Q: The target is a metalloregulator ArsR/SmtB family transcription factor from Solirubrobacterales.

Target sequence: MPHPSEHRSLSAPLEREEGDRIAEAMSAFTAPSRVRLLYALVAGESTVEELAVAAEVSATVASQQLRVLRQLGAVAVRRDGRHAFYRLRDHHMADLLAAVRNHAEHDRYSQGTTADVATEGASA

Starting nanobody: QVQLVESGGGLVQAGGSLRLSCAASGFTLSPAIVAWYRQAPGKEREWVAAIFVKSGTTKYADSVKGRFTISRDNAKNTVYLQMNSLKPEDTAVYYCYVFDDGTYWGQGTQVTVSA

Computed backbone of the complex, before any changes:
Amino acid sequence: MPHPSEHRSLSAPLEREEGDRIAEAMSAFTAPSRVRLLYALVAGESTVEELAVAAEVSATVASQQLRVLRQLGAVAVRRDGRHAFYRLRDHHMADLLAAVRNHAEHDRYSQGTTADVATEGASA
Amino acid sequence: QVQLVESGGGLVQAGGSLRLSCAASGFTLSPAIVAWYRQAPGKEREWVAAIFVKSGTTKYADSVKGRFTISRDNAKNTVYLQMNSLKPEDTAVYYCYVFDDGTYWGQGTQVTVSA
Repeated sequence: MPHPSEHRSLSAPLEREEGDRIAEAMSAFTAPSRVRLLYALVAGESTVEELAVAAEVSATVASQQLRVLRQLGAVAVRRDGRHAFYRLRDHHMADLLAAVRNHAEHDRYSQGTTADVATEGASA
Repeated sequence: QVQLVESGGGLVQAGGSLRLSCAASGFTLSPAIVAWYRQAPGKEREWVAAIFVKSGTTKYADSVKGRFTISRDNAKNTVYLQMNSLKPEDTAVYYCYVFDDGTYWGQGTQVTVSA
């Protein structure tokens, strides 16, 4: 049986560069305006103006936060004439958003509710 | 347990119509975002249409605007995709996608549009 500091048969240490990439990706969720924009993008591609309305932020805030999300690799953009259309780069961002949302709801109900300690997808 | 059941796919001639259904069990769709995606052989899965079920707000990819309509029936806990004026390039497996307290995909339903 391996001692606690040498779990080489079950895991390898996470590489430093990979840990840095994961931490950077999670920064997409550290601003409420970015979270609202990501939520709006779950429903498909949109222009900045449409995203601003859907996320209830100004067009200026939407543009600024979409640039951050693009730099983080969370969203992609395509151009069709003078219109730019934003989309989630892939479904992993939506999966993460759903998980974080579910975790946040679980914390609100953690007091005195042992039956609701379900780890995947269920909420009461 | 969450379960999504897609139906309504099939073979149709160009210019024809089909209606796809996505029925949910194990949860209600009312707080969810529901989308349709499609995947043609050898291509990446592409977004087609979405509905915010609570508000009824809909969105469409440019390639299907004016031809496809996404709608809901909250009493049946079901979202529909009405596909009119079908073209051969609409041929694909169509997937229902639900975003709520988790993300869920249906099994897919084949739509084939012959010339």

A: Every structure and binding effect discussed here is a computational prediction, not a measurement.

Q: The first round changes the binder's Y to N at position 97, F to A at 99 and Y to F at 104. Could that cost it some grip on the target?

A: Yes, the predicted grip loosens greatly, so the starting design remains the incumbent. In its CDR3, F99 rests against target Y39, V42, A94, L97 and A98, Y97 grazes the surface around target H91, and Y104 makes no lasting contact. The variant cannot be placed reliably. Alanine probably leaves that hydrophobic patch uncovered, though the three mutations cannot be judged separately.

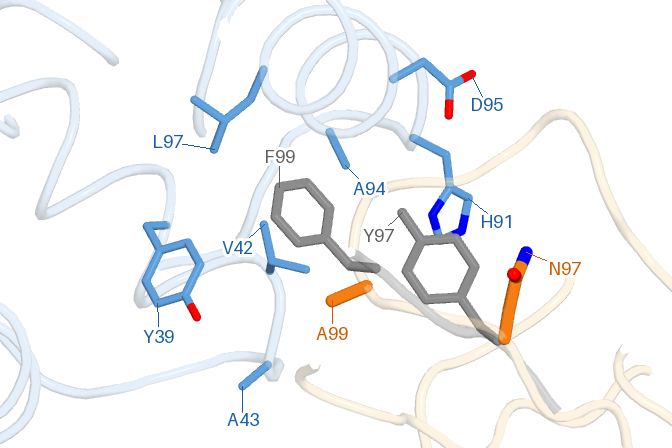
F to A at 99 and Y to N at 97, overlaid on the earlier pose, with old side chains gray, new ones orange and target residues, including Y39, V42 and H91, blue. Here and below, any dashes link polar atoms that lie close in one sampled model; only those that persist from model to model count as bonds in the text.

Q: Take Y to F at position 97 with D to T at 100. Is it correct to say this variant outperforms the incumbent?

A: Correct, it is predicted to bind better, and both mutations carry forward. Binder F97 settles against target H91, which the tyrosine only brushed, while position 100 still skims target A98 and R101. Binder Y37 gains a hydrogen bond to target H91 and binder T103 meets target A94, although binder D62 loses its salt bridge to target R78. Shedding the hydroxyl may let the ring seat more closely, but neither mutation is tested alone.

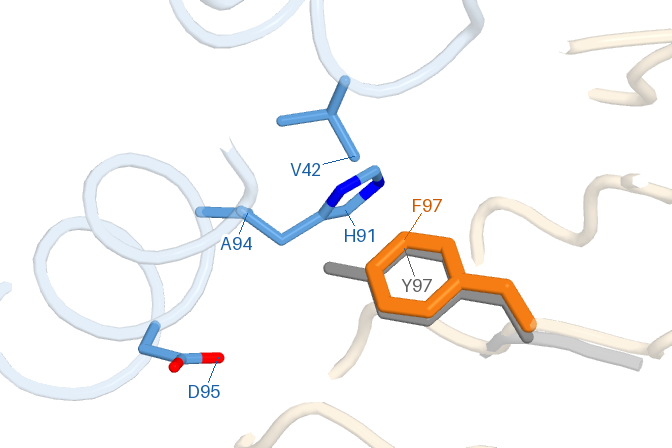
Y to F at 97, beside target V42, H91, A94 and D95.

Q: Does F to E at position 99, with D to N at 101, hurt binding?

A: Yes, it hurts predicted binding badly, and no trustworthy pose emerges. Binder D101 only grazes target A98 and N102, whereas F99 covers the hydrophobic patch. Burying a charged glutamate there is the likelier problem.

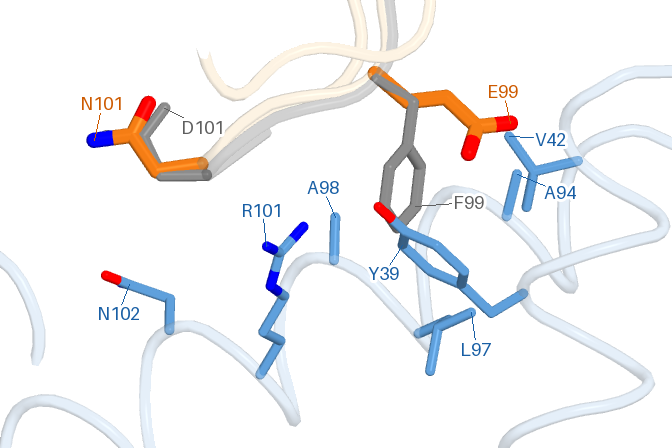
F to E at 99 and D to N at 101, overlaid on the earlier pose near target Y39, V42, A98 and N102.

Q: Tell me what I to L at position 33, plus F to L at 99, does to affinity.

A: It lowers predicted affinity sharply, leaving the binder's placement uncertain. I33, in CDR1, lies against target Y39, V42 and A43, sharing the first two with binder F99. Both replacements are still hydrophobic, which suggests that this surface needs a particular shape as well as nonpolar chemistry.

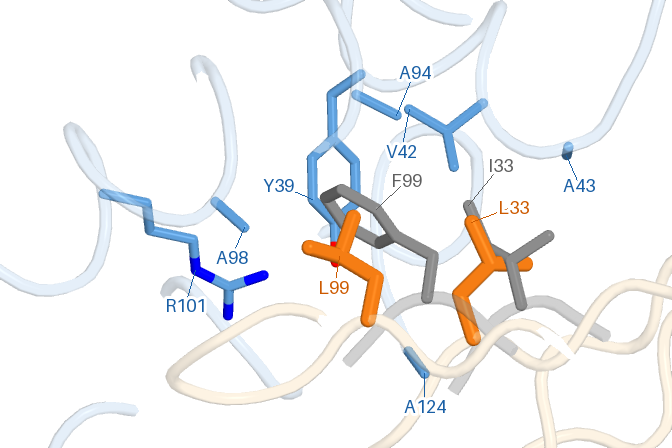
F to L at 99 and I to L at 33, with target Y39, V42, A43 and A94.

Q: If we swap in F to W at position 52, F to N at 99 and G to A at 102, does the binder hold on any differently?

A: Yes, it loses much of its predicted hold and has no dependable pose. In the incumbent, F52 of CDR2 leans on target Y39 and A43, and G102 brushes target A98. A small, polar asparagine seems a poor substitute for the F99 ring, and the two larger side chains could add crowding.

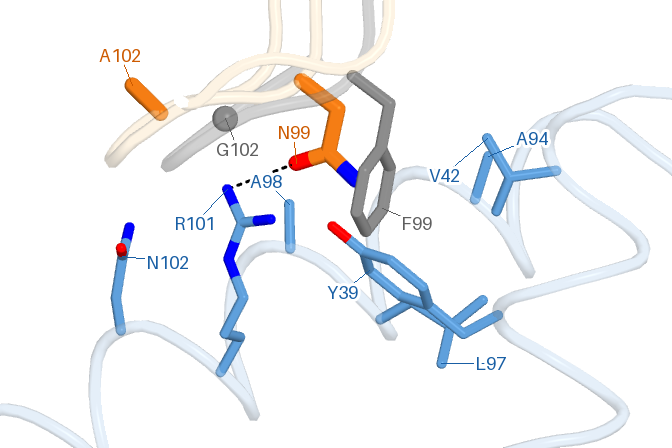
F to N at 99 and G to A at 102, near target Y39, V42, L97 and A98.

Q: Could I to L at position 33, F to M at 99 and T to S at 100 cost the binder some grip?

A: Yes, the modelled grip is far looser, with no clear docking arrangement. Binder T100 has little contact to lose, so suspicion falls on I33 and F99. Methionine is nonpolar but flexible, and may not reproduce a flat ring's fit against target Y39 and V42.

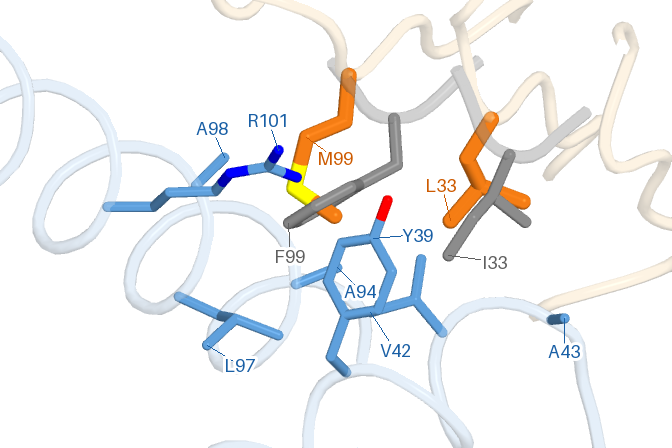
F to M at 99 and I to L at 33, facing target Y39, V42, A43 and L97.

Q: Is it correct to say that K to L at position 59, with F to N at 97, beats the incumbent?

A: Incorrect; it is predicted to fall far short, and its pose is unresolved. Binder K59, in CDR2, hydrogen-bonds to target S46 and the backbone of G44 and E45. Leucine's side chain cannot make those bonds, and asparagine removes the ring beside target H91. Either loss could matter.

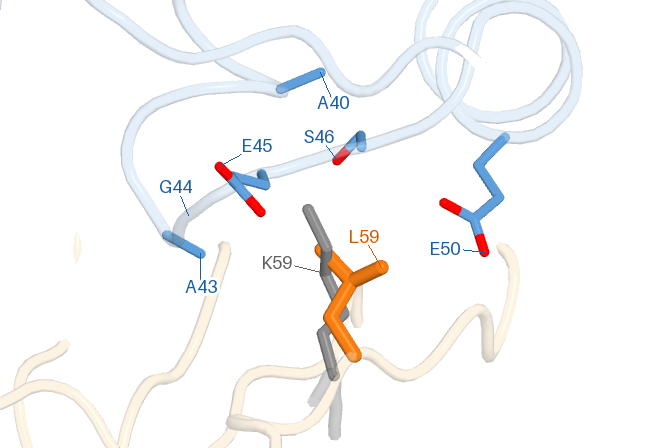
K to L at 59, next to target G44, E45 and S46.

Q: Does F to L at position 97, with T to V at 103, hurt binding?

A: Yes, computed binding suffers heavily. The pose shifts, and both binder position 97 and framework W105 lose their contact with target H91. Binder V103 still touches target A94 and D95, but lacks the hydroxyl for threonine's hydrogen bond to D95. Lost packing and lost bonding plausibly both contribute.

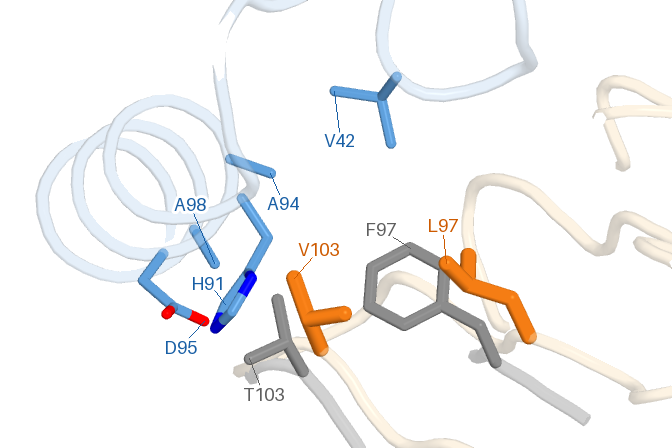
T to V at 103 and F to L at 97, around target H91, A94 and D95.

Q: Tell me what T to S at position 28, P to N at 31 and T to D at 100 do to affinity.

A: They leave predicted affinity about unchanged, so the incumbent stays. The two CDR1 positions make no lasting contact before or after, and aspartate at 100 skims target A98 and R101 just as threonine does. This hints that the second round's gain owes more to position 97.

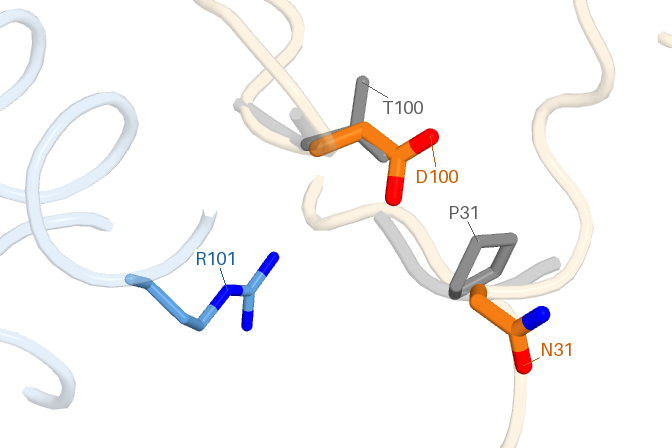
T to D at 100 and P to N at 31, with target R101.

Q: With I to W at position 33 and F to L at 97, does the binder hold on any differently?

A: Yes, its predicted hold is far weaker, and it finds no convincing placement. Tryptophan may be too bulky for the space isoleucine fills against target Y39, V42 and A43, while leucine again removes the ring that meets target H91.

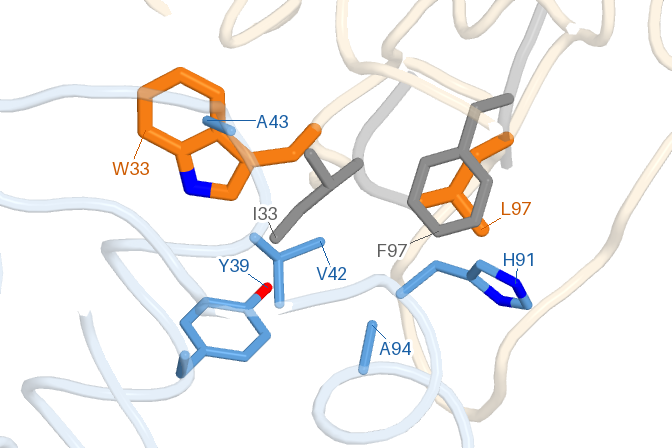
I to W at 33 and F to L at 97, near target Y39, V42, A43 and H91.

Q: Could F to E at position 97 and F to W at 99 cost the binder some grip?

A: Yes, the computed grip loosens greatly, with no reliable pose. Glutamate puts a charge where a ring lay against target H91. Tryptophan keeps binder position 99 aromatic but could overfill the patch, though the pairing hides its own effect.

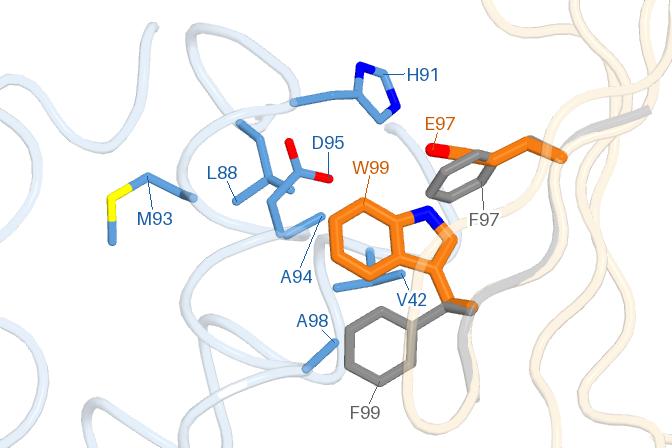
F to W at 99 and F to E at 97, overlaid on the earlier pose by target V42, H91, A94 and A98.

Q: Is it correct to say that F to Y at position 52, K to D at 54 and D to Y at 101 outperform the incumbent?

A: Incorrect; predicted performance is on par, and the variant is not kept. Binder Y101 lies against target R101, N102 and E105, reaching further than aspartate did. Meanwhile binder Y52 keeps target A43 but loses Y39, and position 54 stays out of contact. A gain and a loss may be cancelling.

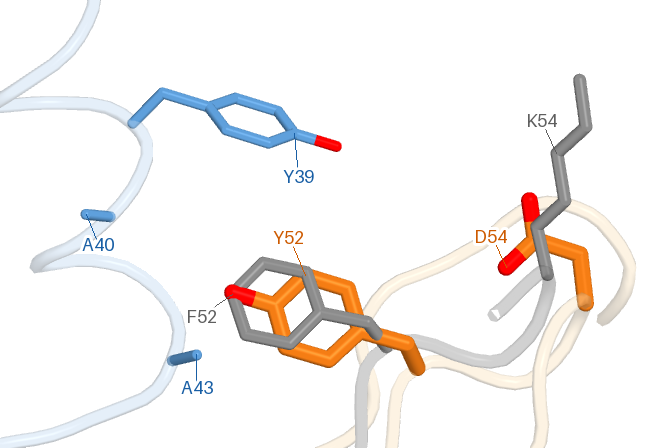
F to Y at 52 and K to D at 54, with target Y39, A40 and A43.

Q: Does I to H at position 33, with F to Y at 52, hurt binding?

A: Yes, predicted binding drops steeply. Binder H33 loses target V42, and Y52 again loses target Y39. Binder K59 gains a salt bridge to target E50 but gives up its bond to the G44 backbone. Since Y52 appears in the previous, neutral variant, polar histidine on a hydrophobic surface is the stronger suspect, although Y101 may have masked a cost there.

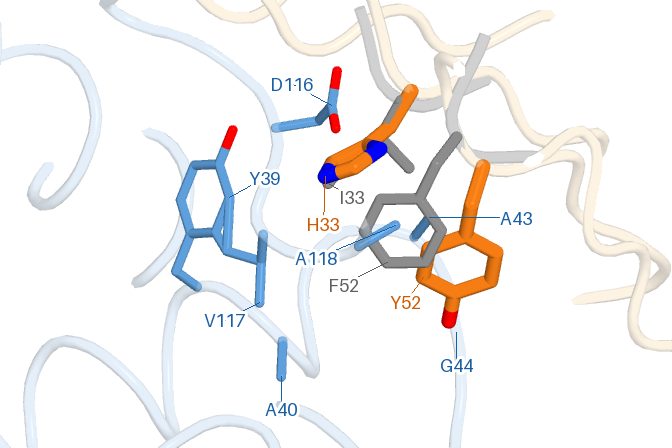
I to H at 33 and F to Y at 52, beside target Y39, A40, A43 and G44.

Q: Tell me what F to L at position 52 and F to R at 97 do to affinity.

A: They lower expected affinity a great deal, and the complex cannot be modelled with confidence. The binder gives up one ring at target Y39 and A43 and another at H91. Long, charged arginine is probably hard to accommodate at the latter site.

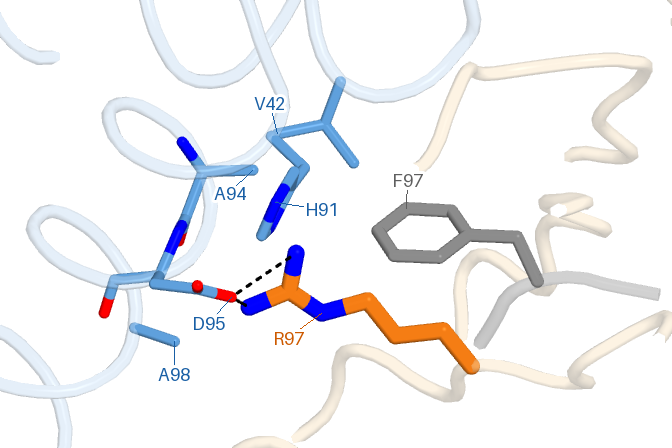
F to R at 97, among target V42, H91, A94 and D95.

Q: If we swap in F to L at position 99 and T to L at 103, does the binder hold on any differently?

A: Yes, it is predicted to hold far less well, with no settled pose. Leucine at 99 probably covers less of the hydrophobic patch, and at 103 it cannot replace threonine's hydrogen bond to target D95.

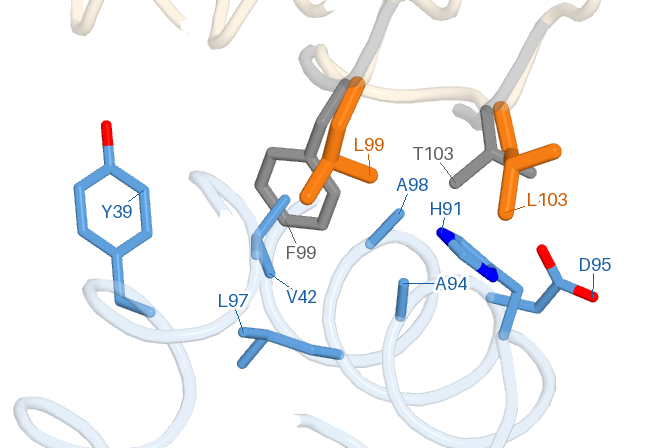
F to L at 99 and T to L at 103, overlaid on the earlier pose near target Y39, V42, A94 and D95.

Q: Could F to V at position 52, F to L at 99 and D to F at 101 cost the binder some grip?

A: Yes, the predicted grip slackens severely, and placement is uncertain. Both binder rings that meet target Y39 give way to smaller side chains. Whatever a new ring at 101 offers, it apparently cannot compensate.

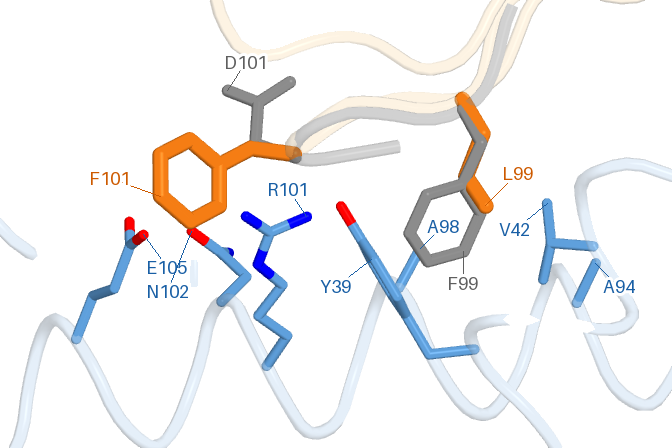
F to L at 99 and D to F at 101, overlaid on the earlier pose by target Y39, V42, R101 and E105.

Q: Is it correct to say that P to A at position 31, F to R at 52 and T to R at 103 improve on the incumbent?

A: Incorrect; predicted binding is far worse, without a credible pose. Binder P31 has no lasting contact, so the arginines seem the likelier cause. One replaces a ring on target Y39 and A43. The other might in principle pair with target D95, but may be too long for threonine's place.

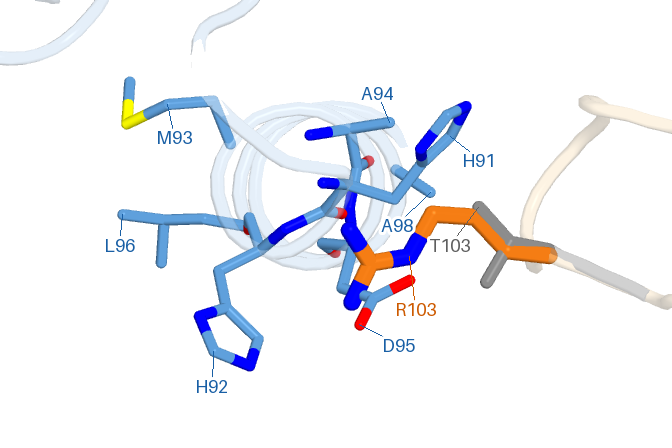
T to R at 103, overlaid on the earlier pose near target H91, A94, D95 and A98.

Q: Does combining T to S at position 28, P to N at 31 and D to Y at 101 hurt binding?

A: No, it helps predicted binding, and this variant becomes the incumbent. Where aspartate only grazed the target, binder Y101 lies against target R101, N102, E105, Y109 and E120, and hydrogen-bonds to Y109. The backbone of binder T100 gains a bond to target R101. Binder S28 brushes target E120, and N31 brushes target R101 and Y109. Tyrosine's broad ring and hydroxyl look well suited to this polar surface, but each mutation also appears in an earlier neutral variant, so the benefit may depend on the combination.

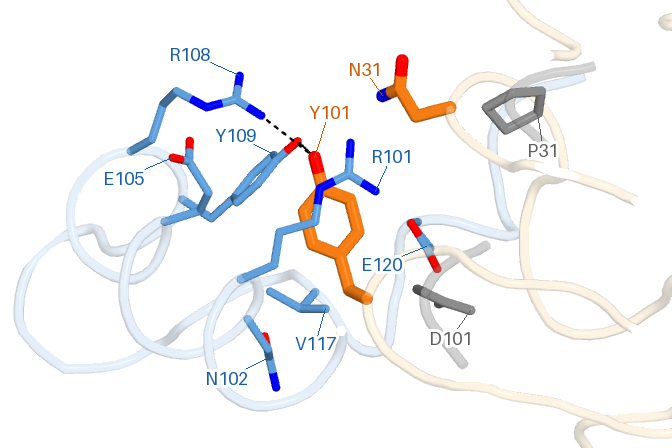
D to Y at 101 and P to N at 31, with target R101, N102, E105, Y109 and E120.

Q: Which design is best overall?

A: This one: QVQLVESGGGLVQAGGSLRLSCAASGFSLSNAIVAWYRQAPGKEREWVAAIFVKSGTTKYADSVKGRFTISRDNAKNTVYLQMNSLKPEDTAVYYCFVFTYGTYWGQGTQVTVSA

It carries T to S at position 28, P to N at 31, Y to F at 97, D to T at 100 and D to Y at 101. It is predicted to bind far better than the start, with moderate confidence in the interface.

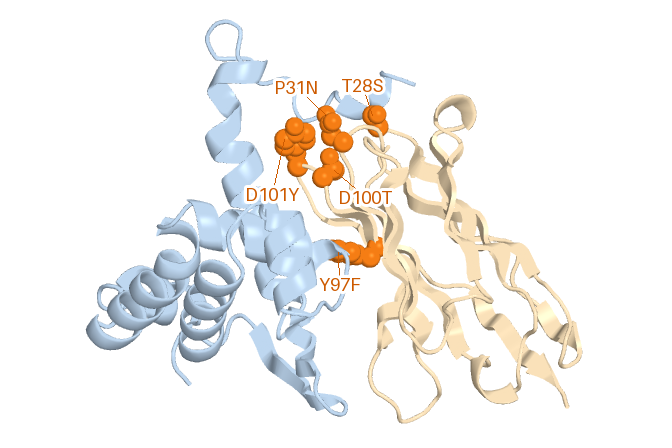
The whole final complex, with the target pale blue, the binder pale orange and side chains that differ from the start as orange spheres.

Q: What does this target want from a binder?

A: The predictions favor a closely fitted hydrophobic center: binder F99 on target Y39, V42, A94, L97 and A98, with binder I33 and F52 covering target Y39 and A43. At target H91 they favor phenylalanine at binder position 97, alongside framework Y37 and W105.

Around that center, they favor hydrogen bonding: binder W47 and K59 to the target stretch from A43 to S46, and a small hydroxyl side chain, binder T103, to target D95. Tyrosine at binder position 101, accompanied by S28 and N31, extends the interface toward target Y109.

They disfavor replacing binder I33, K59, F99 or T103, even with similar residues where those are tried, and removing the ring at 52 or 97. Those mutations always come with others, so their individual costs are inferred. The pattern favors preserving the center's shape, keeping charge out of it, and adding contacts at its rim.